Changing a nanobody's contacts with a DUF721 domain

The starting design was a nanobody modelled against a helical stretch of a DUF721 domain-containing protein from a Chloroflexota bacterium.

Target: MRSVGAALPKALTSLGIARRTREAQALWLWPQVVGEPVARETRALKLTGGTLLVTASSPALAHQLHLERGMLIARLNERIGVPAVREIRFRQSSA

Starting nanobody: QVQLQESGGGLVQAGGSLRLSCAASGNIDSFDSMGWYRQAPGKEREFVAAIFSDGSTLYADSVKGRFTISRDNAKNTVYLQMNSLKPEDTAVYYCASNAPFYWGQGTQVTVSS

Computed backbone of the complex, before any changes:
């Protein structure tokens, strides 16, 4: 059992870390995917069951991002390497 | 409120090393992870590295093997050890937390050839 990508202790550790960090990667990659101006006005809060929860500072921004969510999901998943994000839900920040 | 303060940036020759520090203060017991982004002139901000509460780490491909992130929980401080630096590593480096997300003001790293 010495094939590449299988059964090696280091490979198994990397896969487990990659899965957990891949779910958390959406949170870390959100600013890069949306760009700095949007990143300053949004906050990715959690990824649960494939759904990324994001707050936005205004309803207009939330609506714009909702219209673009398919592209945002694709960009996030491309950088993660697997389809970790299946949906993004936008909420207005409670202020 | 959480404050994140970066330090340790500076000028270094290619092949050299720097260690960045990020001290967190305020209501910090809710963080899942801390890490670093960087932004080079004319480029978008990109993810560099993160460390999670269970000690696991995540690195961008461009820095794997050269950068090491670590955490001192007693000091609420995260470190980024940057070895084998290249001119392409020149950027403002931002410390950040996640879940919830906050970030600092940045520290300049300049790598001369």
């Amino acid at each position: 059992m010495r094939s590449v990508g299988a059964a090696l202790p280091k490979a198994l550790t990397s896969l487990g870390i990659a899965r957990r960090t891949r779910e958390a990667q959406a949170l870390w990659l959100w600013p890069q995917v949306v760009g700095e101006p949007v990143a300053r006005e949004t906050r990715a809060l959690k990824l649960t069951g494939g759904t990324l929860l994001v707050t936005a500072s205004s309803p207009a921004l939330a609506h714009q991002l909702h219209l673009e969510r398919g592209m945002l999901i694709a960009r996030l998943n491309e950088r993660i390497g697997v389809p970790a994000v299946r949906e993004i839900r936008f909420r207005q920040s409670s202020a | 409120q959480v404050q994140l303060q970066e330090s340790g940036g500076g000028l270094v020759q290619a092949g050299g090393s720097l260690r960045l520090s990020c001290a967190a203060s305020g209501n910090i017991d809710s963080f899942d992870s801390m890490g670093w982004y960087r932004q080079a002139p004319g480029k978008e901000r990109e993810f560099v590295a993160a460390i999670f509460s269970d000690g696991s780490t995540l690195y961008a491909d461009s820095v794997k093997g050269r950068f090491t992130i670590s955490r001192d929980n007693a000091k609420n401080t995260v470190y980024l050890q940057m070895n084998s630096l290249k001119p392409e590593d020149t950027a403002v480096y931002y410390c950040a937390s996640n879940a919830p997300f906050y970030w600092g003001q940045g520290t300049q790293v300049t790598v001369s050839s």

Numbering is sequential along each chain, not antibody-style, and residues are the nanobody's unless assigned to the target. S33, Y37, F47, A50, F52, A96 and N98 surrounded the target's W28. D54 formed a salt bridge with the target's R20, while F101 and W103 rested on its P31. Nothing was measured: all structures and binding effects are computed predictions. Each trial was compared with the parent sequence, the best design up to that point.

Trial 1 was S53→Y, at a CDR2 serine with no steady target contact. With this change, the predicted binding strengthened. Y53 packed on the target's I17, probably because the ring could reach a hydrophobic side chain that serine could not, and framework E44 came against the target's E36. Y53 was carried forward.

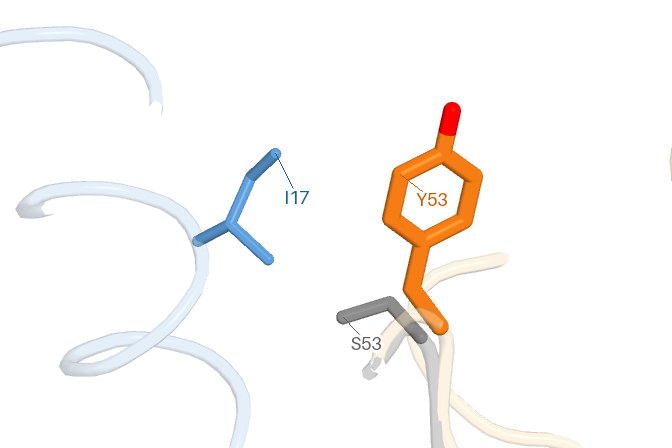
S53→Y by the target's I17, with the old binder overlaid on the new pose (old side chain gray, new orange, target residues blue). Throughout, dashed lines are the polar contacts of just the one model drawn; a bond that most other predictions lack is treated as absent in the text.

Trial 2 combined G35→Y + D54→K. G35 in CDR1 had grazed the target's W28, and D54 in CDR2 had rested on its T21. Swapping these in gave a much weaker predicted binder. No reliable pose emerged. Tyrosine may have crowded the tryptophan, though the charge reversal could also have mattered.

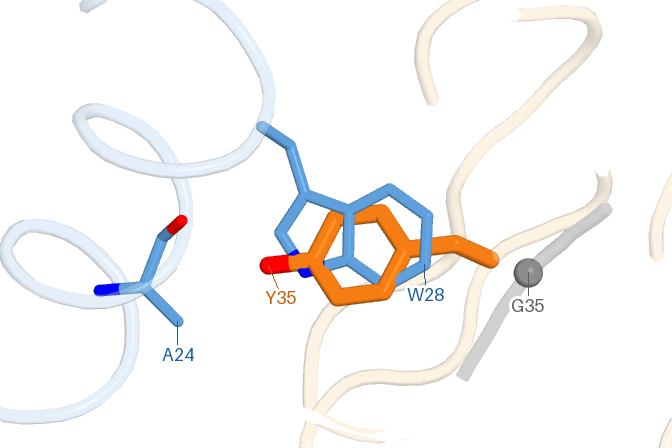
G35→Y overlaid on the parent's pose, with the target's A24 and W28.

Trial 3 paired G35→L + Y59→W, changing the same glycine and a CDR2 tyrosine with no lasting target contact. This variant was expected to bind far less tightly than the parent sequence. It could not be placed with confidence. Lack of room at 35 would again fit, but neither change was isolated.

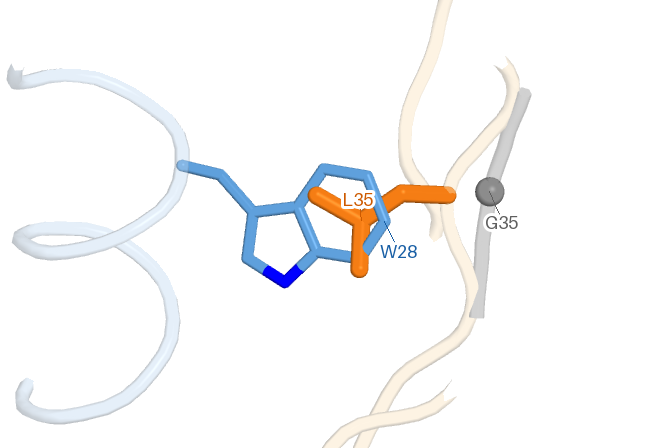
G35→L overlaid on the parent's pose, with the target's W28.

Trial 4 was F52→Y + S97→Y. F52 in CDR2 had lain across the target's T21, A24, Q25 and W28, while S97 in CDR3 only brushed that tryptophan. With both applied, modelled binding weakened sharply. The pose was uncertain, perhaps because a snug site could not take an added hydroxyl or another ring.

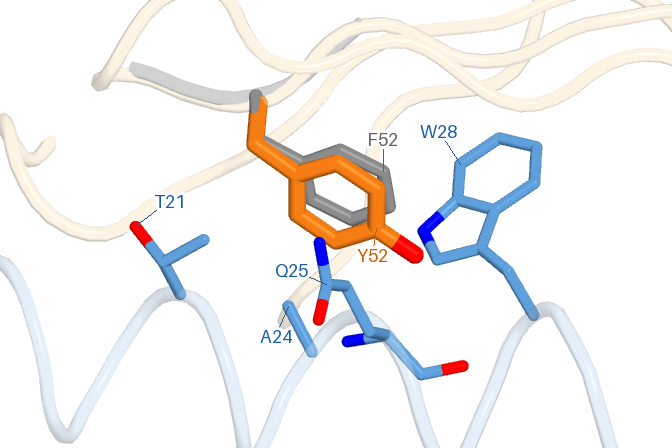
F52→Y overlaid on the parent's pose, with the target's T21, A24, Q25 and W28.

Trial 5 joined G35→Y + F101→K. The glycine had lightly touched the target's W28, and F101 in CDR3 its R43. The nanobody ended up a far weaker binder in the prediction. Once more a large residue at 35 came with no dependable pose, although the lysine's part could not be separated out.

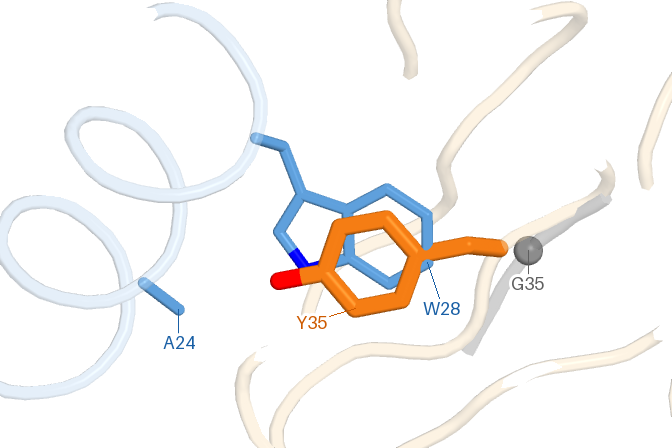
G35→Y overlaid on the parent's pose, beside the target's A24 and W28.

Trial 6 was N98→D, at a CDR3 position that made no steady contact in this parent. Taken alone, the change was predicted to loosen binding greatly. No convincing pose was found, and the contacts do not explain why.

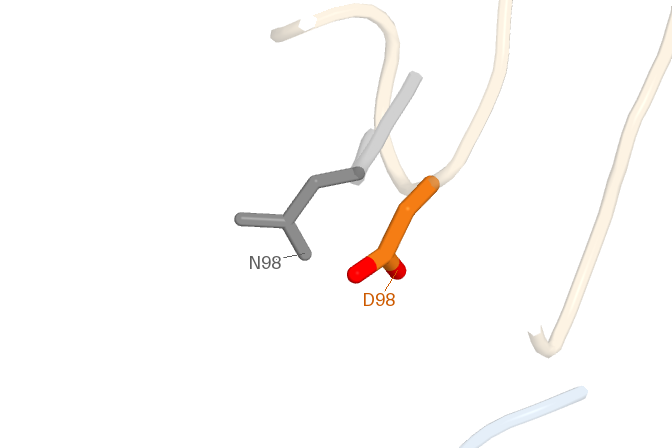
N98→D, with no target residue close enough to draw.

Trial 7 combined D54→Y + A96→S. D54 had leaned on the target's T21, and A96 in CDR3 had just reached its W28. With these changes, predicted binding stayed about the same. The pose shifted, putting Y54 on the target's I17, S96 on its W28 and L58 on its Q25. Y37 gained a hydrogen bond to the backbone of the target's W28, but D32 lost a salt bridge to its R20. Gains and losses seemingly cancelled, and the parent sequence stayed.

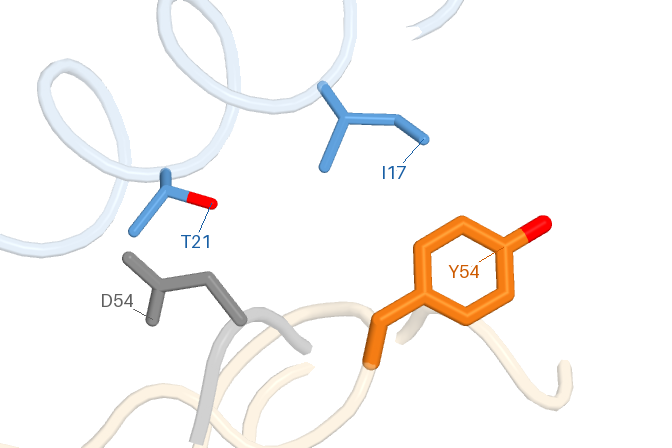
D54→Y with the target's I17 and T21.

Trial 8 was A96→K + A99→P, both in CDR3. A96 had skimmed the target's W28, and A99 had packed on its L27. The swap produced a much stronger predicted binder. K96 now packed on the target's W28 and P99 on its A24, and the backbone of N98 hydrogen-bonded to that tryptophan. Lysine's long hydrocarbon stem can lie along an aromatic ring, and proline may have stiffened the loop in a useful shape. Both were carried forward, with no way to divide the credit.

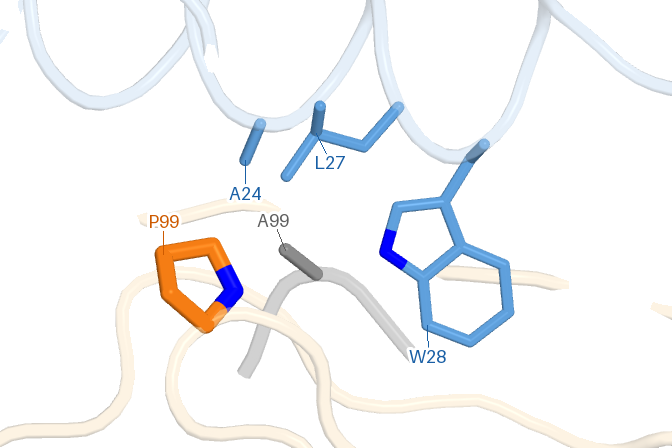
A99→P with the target's A24, L27 and W28.

Trial 9 paired Y53→D + P99→I. Y53 had packed on the target's I17 and R20, also hydrogen-bonding to the arginine, and P99 had sat on its A24. The variant was expected to hold the target far less tightly. D53 made a salt bridge with the target's R20, but I99 found no steady contact and N98 lost its backbone hydrogen bond. The new charge pair apparently could not make up for lost packing and a changed loop.

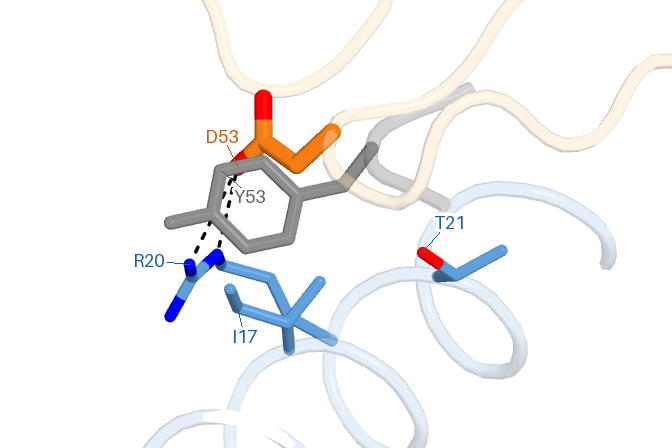
Y53→D with the target's I17, R20 and T21.

Trial 10 was D54→K + P99→L. D54 had touched the target's T21 and hydrogen-bonded to it through its own backbone, while P99 had met the target's A24. With this pair, computed binding fell steeply. The nanobody took a different pose, with K54 making no steady contact and L99 on the target's A39 and R40. Losing proline may have unsettled CDR3, or lysine may have been unwelcome near the target's R20.

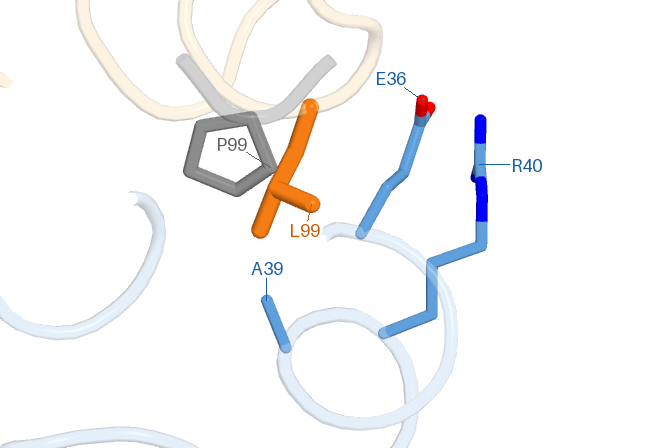
P99→L with the target's E36, A39 and R40, the old binder overlaid on the new pose.

Trial 11 joined A50→L + L58→F in CDR2. A50 had packed on the target's W28, and L58 on its L29. These swaps left a much weaker binder in the model. There was no trustworthy pose, possibly because larger side chains overfilled surfaces that already fitted.

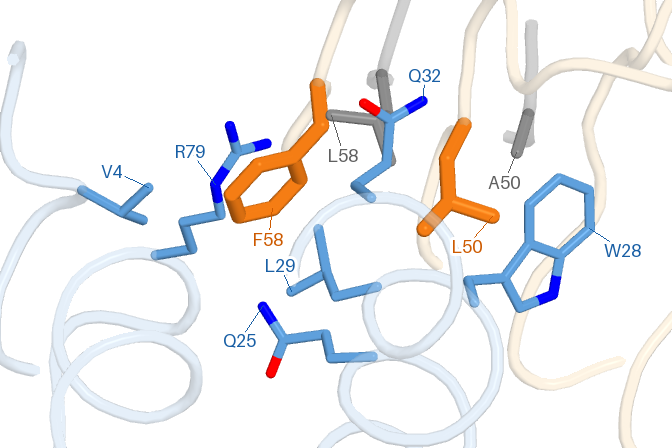
A50→L + L58→F with target residues including Q25, W28 and L29.

Trial 12 was D32→N + F101→R. D32 in CDR1 had packed and formed a salt bridge with the target's R20, and F101 had rested on its R43. This variant was predicted to bind more tightly than the parent sequence. N32 still packed on the target's R20 and now hydrogen-bonded to its backbone, while E44 lost a like-charge approach to the target's E36. R101 packed on the target's R43 despite their shared charge. A neutral amide may suit a spot near the target's acidic E23, but neither change was tested alone. Both were kept.

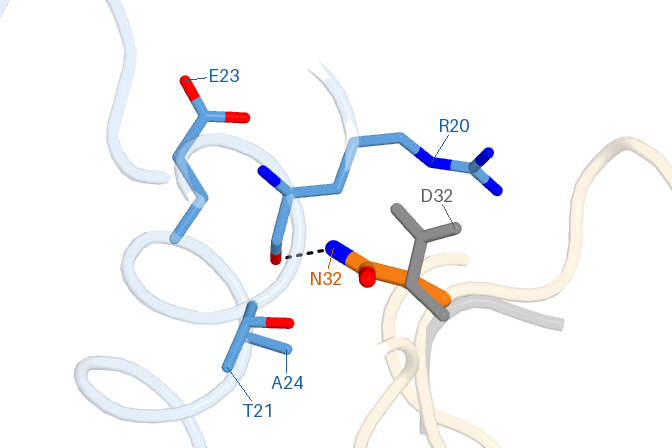
D32→N with the target's R20, T21, E23 and A24.

Trial 13 combined S33→R + G35→R in CDR1. S33 had packed on and hydrogen-bonded to the target's W28, which G35 only grazed. With both arginines, predicted binding weakened severely. No pose was well supported, which suggests that long charged side chains did not fit around the tryptophan.

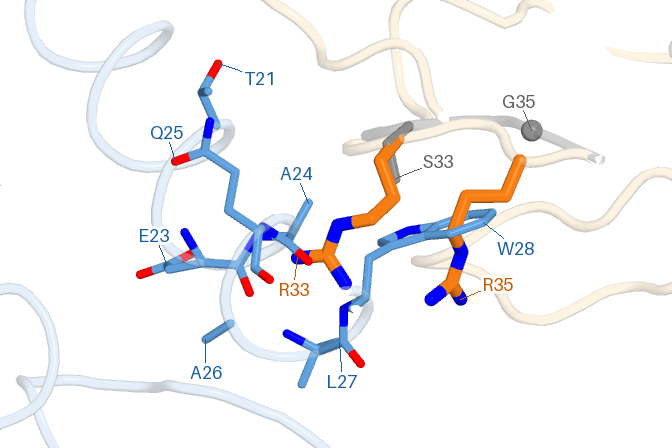
S33→R + G35→R overlaid on the parent's pose, with target residues including A24, L27 and W28.

Trial 14 was F52→I, replacing the ring that spanned the target's T21, A24, Q25 and W28. That swap gave a far weaker predicted binder. The pose changed, and I52 packed on the target's A24, L27 and W28. Hydrophobicity was evidently not enough here, and phenylalanine's flat shape probably mattered.

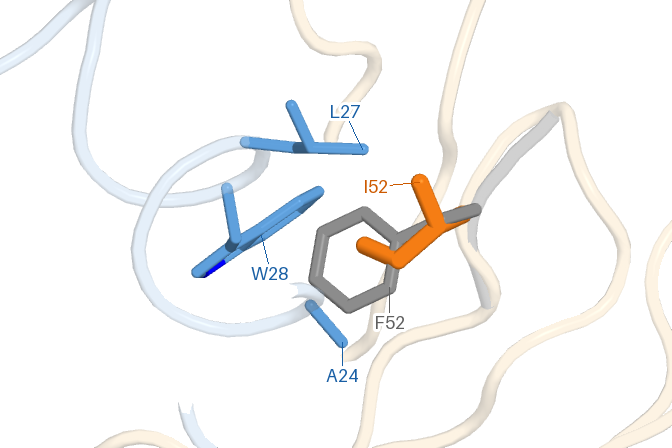
F52→I with the target's A24, L27 and W28, the old binder overlaid on the new pose.

Trial 15 paired S56→Y + L58→G in CDR2. S56 had brushed the target's T21 and Q25, and L58 had packed on its L29. The variant was expected to bind much less tightly. It had no reliable placement. Glycine would give up the leucine packing, and tyrosine may have crowded the helix.

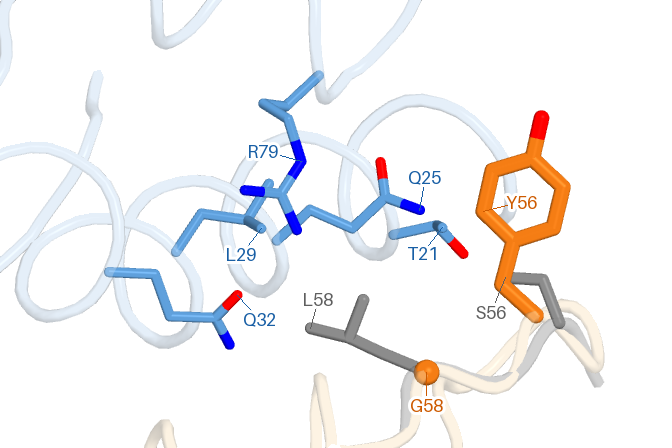
S56→Y + L58→G overlaid on the parent's pose, with target residues including T21, Q25 and L29.

Trial 16 was S33→G + N98→D. S33 had packed on and hydrogen-bonded to the target's W28. N98 now touched the target's L27 and W28, with a backbone hydrogen bond to the latter. With these changes, modelled binding strengthened. G33 only grazed the target's A24 and W28, and D98 kept the packing and backbone bond to the tryptophan. S30 gained a hydrogen bond to the target's R20 and P99 reached its E23. Meanwhile F52 left the target's T21, Y53 lost its hydrogen bond to the target's R20, and E44 again neared the target's E36. Glycine may have let the loops settle closer. Since N98→D alone had fared badly in trial 6, its effect probably depended on G33 or the intervening changes. Both were kept.

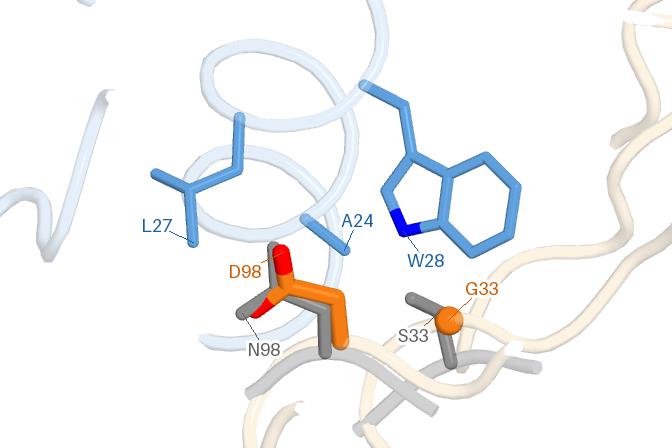
S33→G + N98→D with the target's A24, L27 and W28.

That made the best design overall, carrying D32→N + S33→G + S53→Y + A96→K + N98→D + A99→P + F101→R. It had a confidently modelled interface and was predicted to bind far better than the start.

Final nanobody: QVQLQESGGGLVQAGGSLRLSCAASGNIDSFNGMGWYRQAPGKEREFVAAIFYDGSTLYADSVKGRFTISRDNAKNTVYLQMNSLKPEDTAVYYCKSDPPRYWGQGTQVTVSS

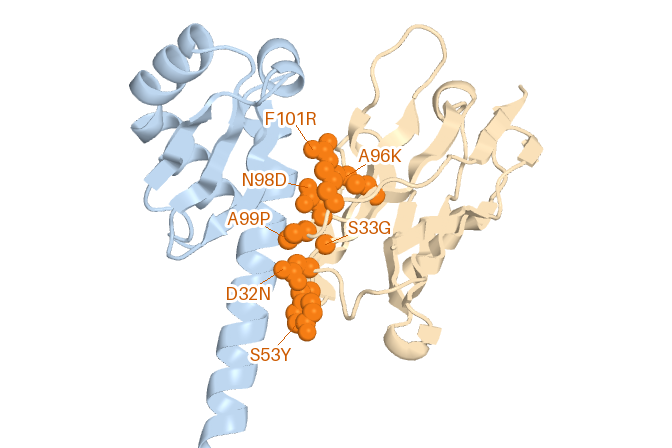
The final complex, target pale blue and nanobody pale orange, with side chains that differ from the start as orange spheres.

The predictions favored a close-fitting pocket for the target's W28, lined by Y37, F47, A50, F52, K96 and D98. They favored phenylalanine at 52, proline at 99 against the target's E23, A24 and L27, and leucine at 58 against its L29. Toward the target's I17, R20 and T21, the preferred set was tyrosine at 53 for packing, neutral hydrogen-bonding residues at 30 and 32, and the original aspartate at 54, though tyrosine there was tolerated in one pair. At the other edge, E44 paired with the target's R40 and R101 lay on its R43.

The predictions argued against bulk at 33, 35 and 50, and against replacing F52 or P99, although most of that evidence came from paired changes. They also gave little support to choosing by charge alone, since one variant gained a salt bridge to the target's R20 and fared much worse, while another gave one up and improved.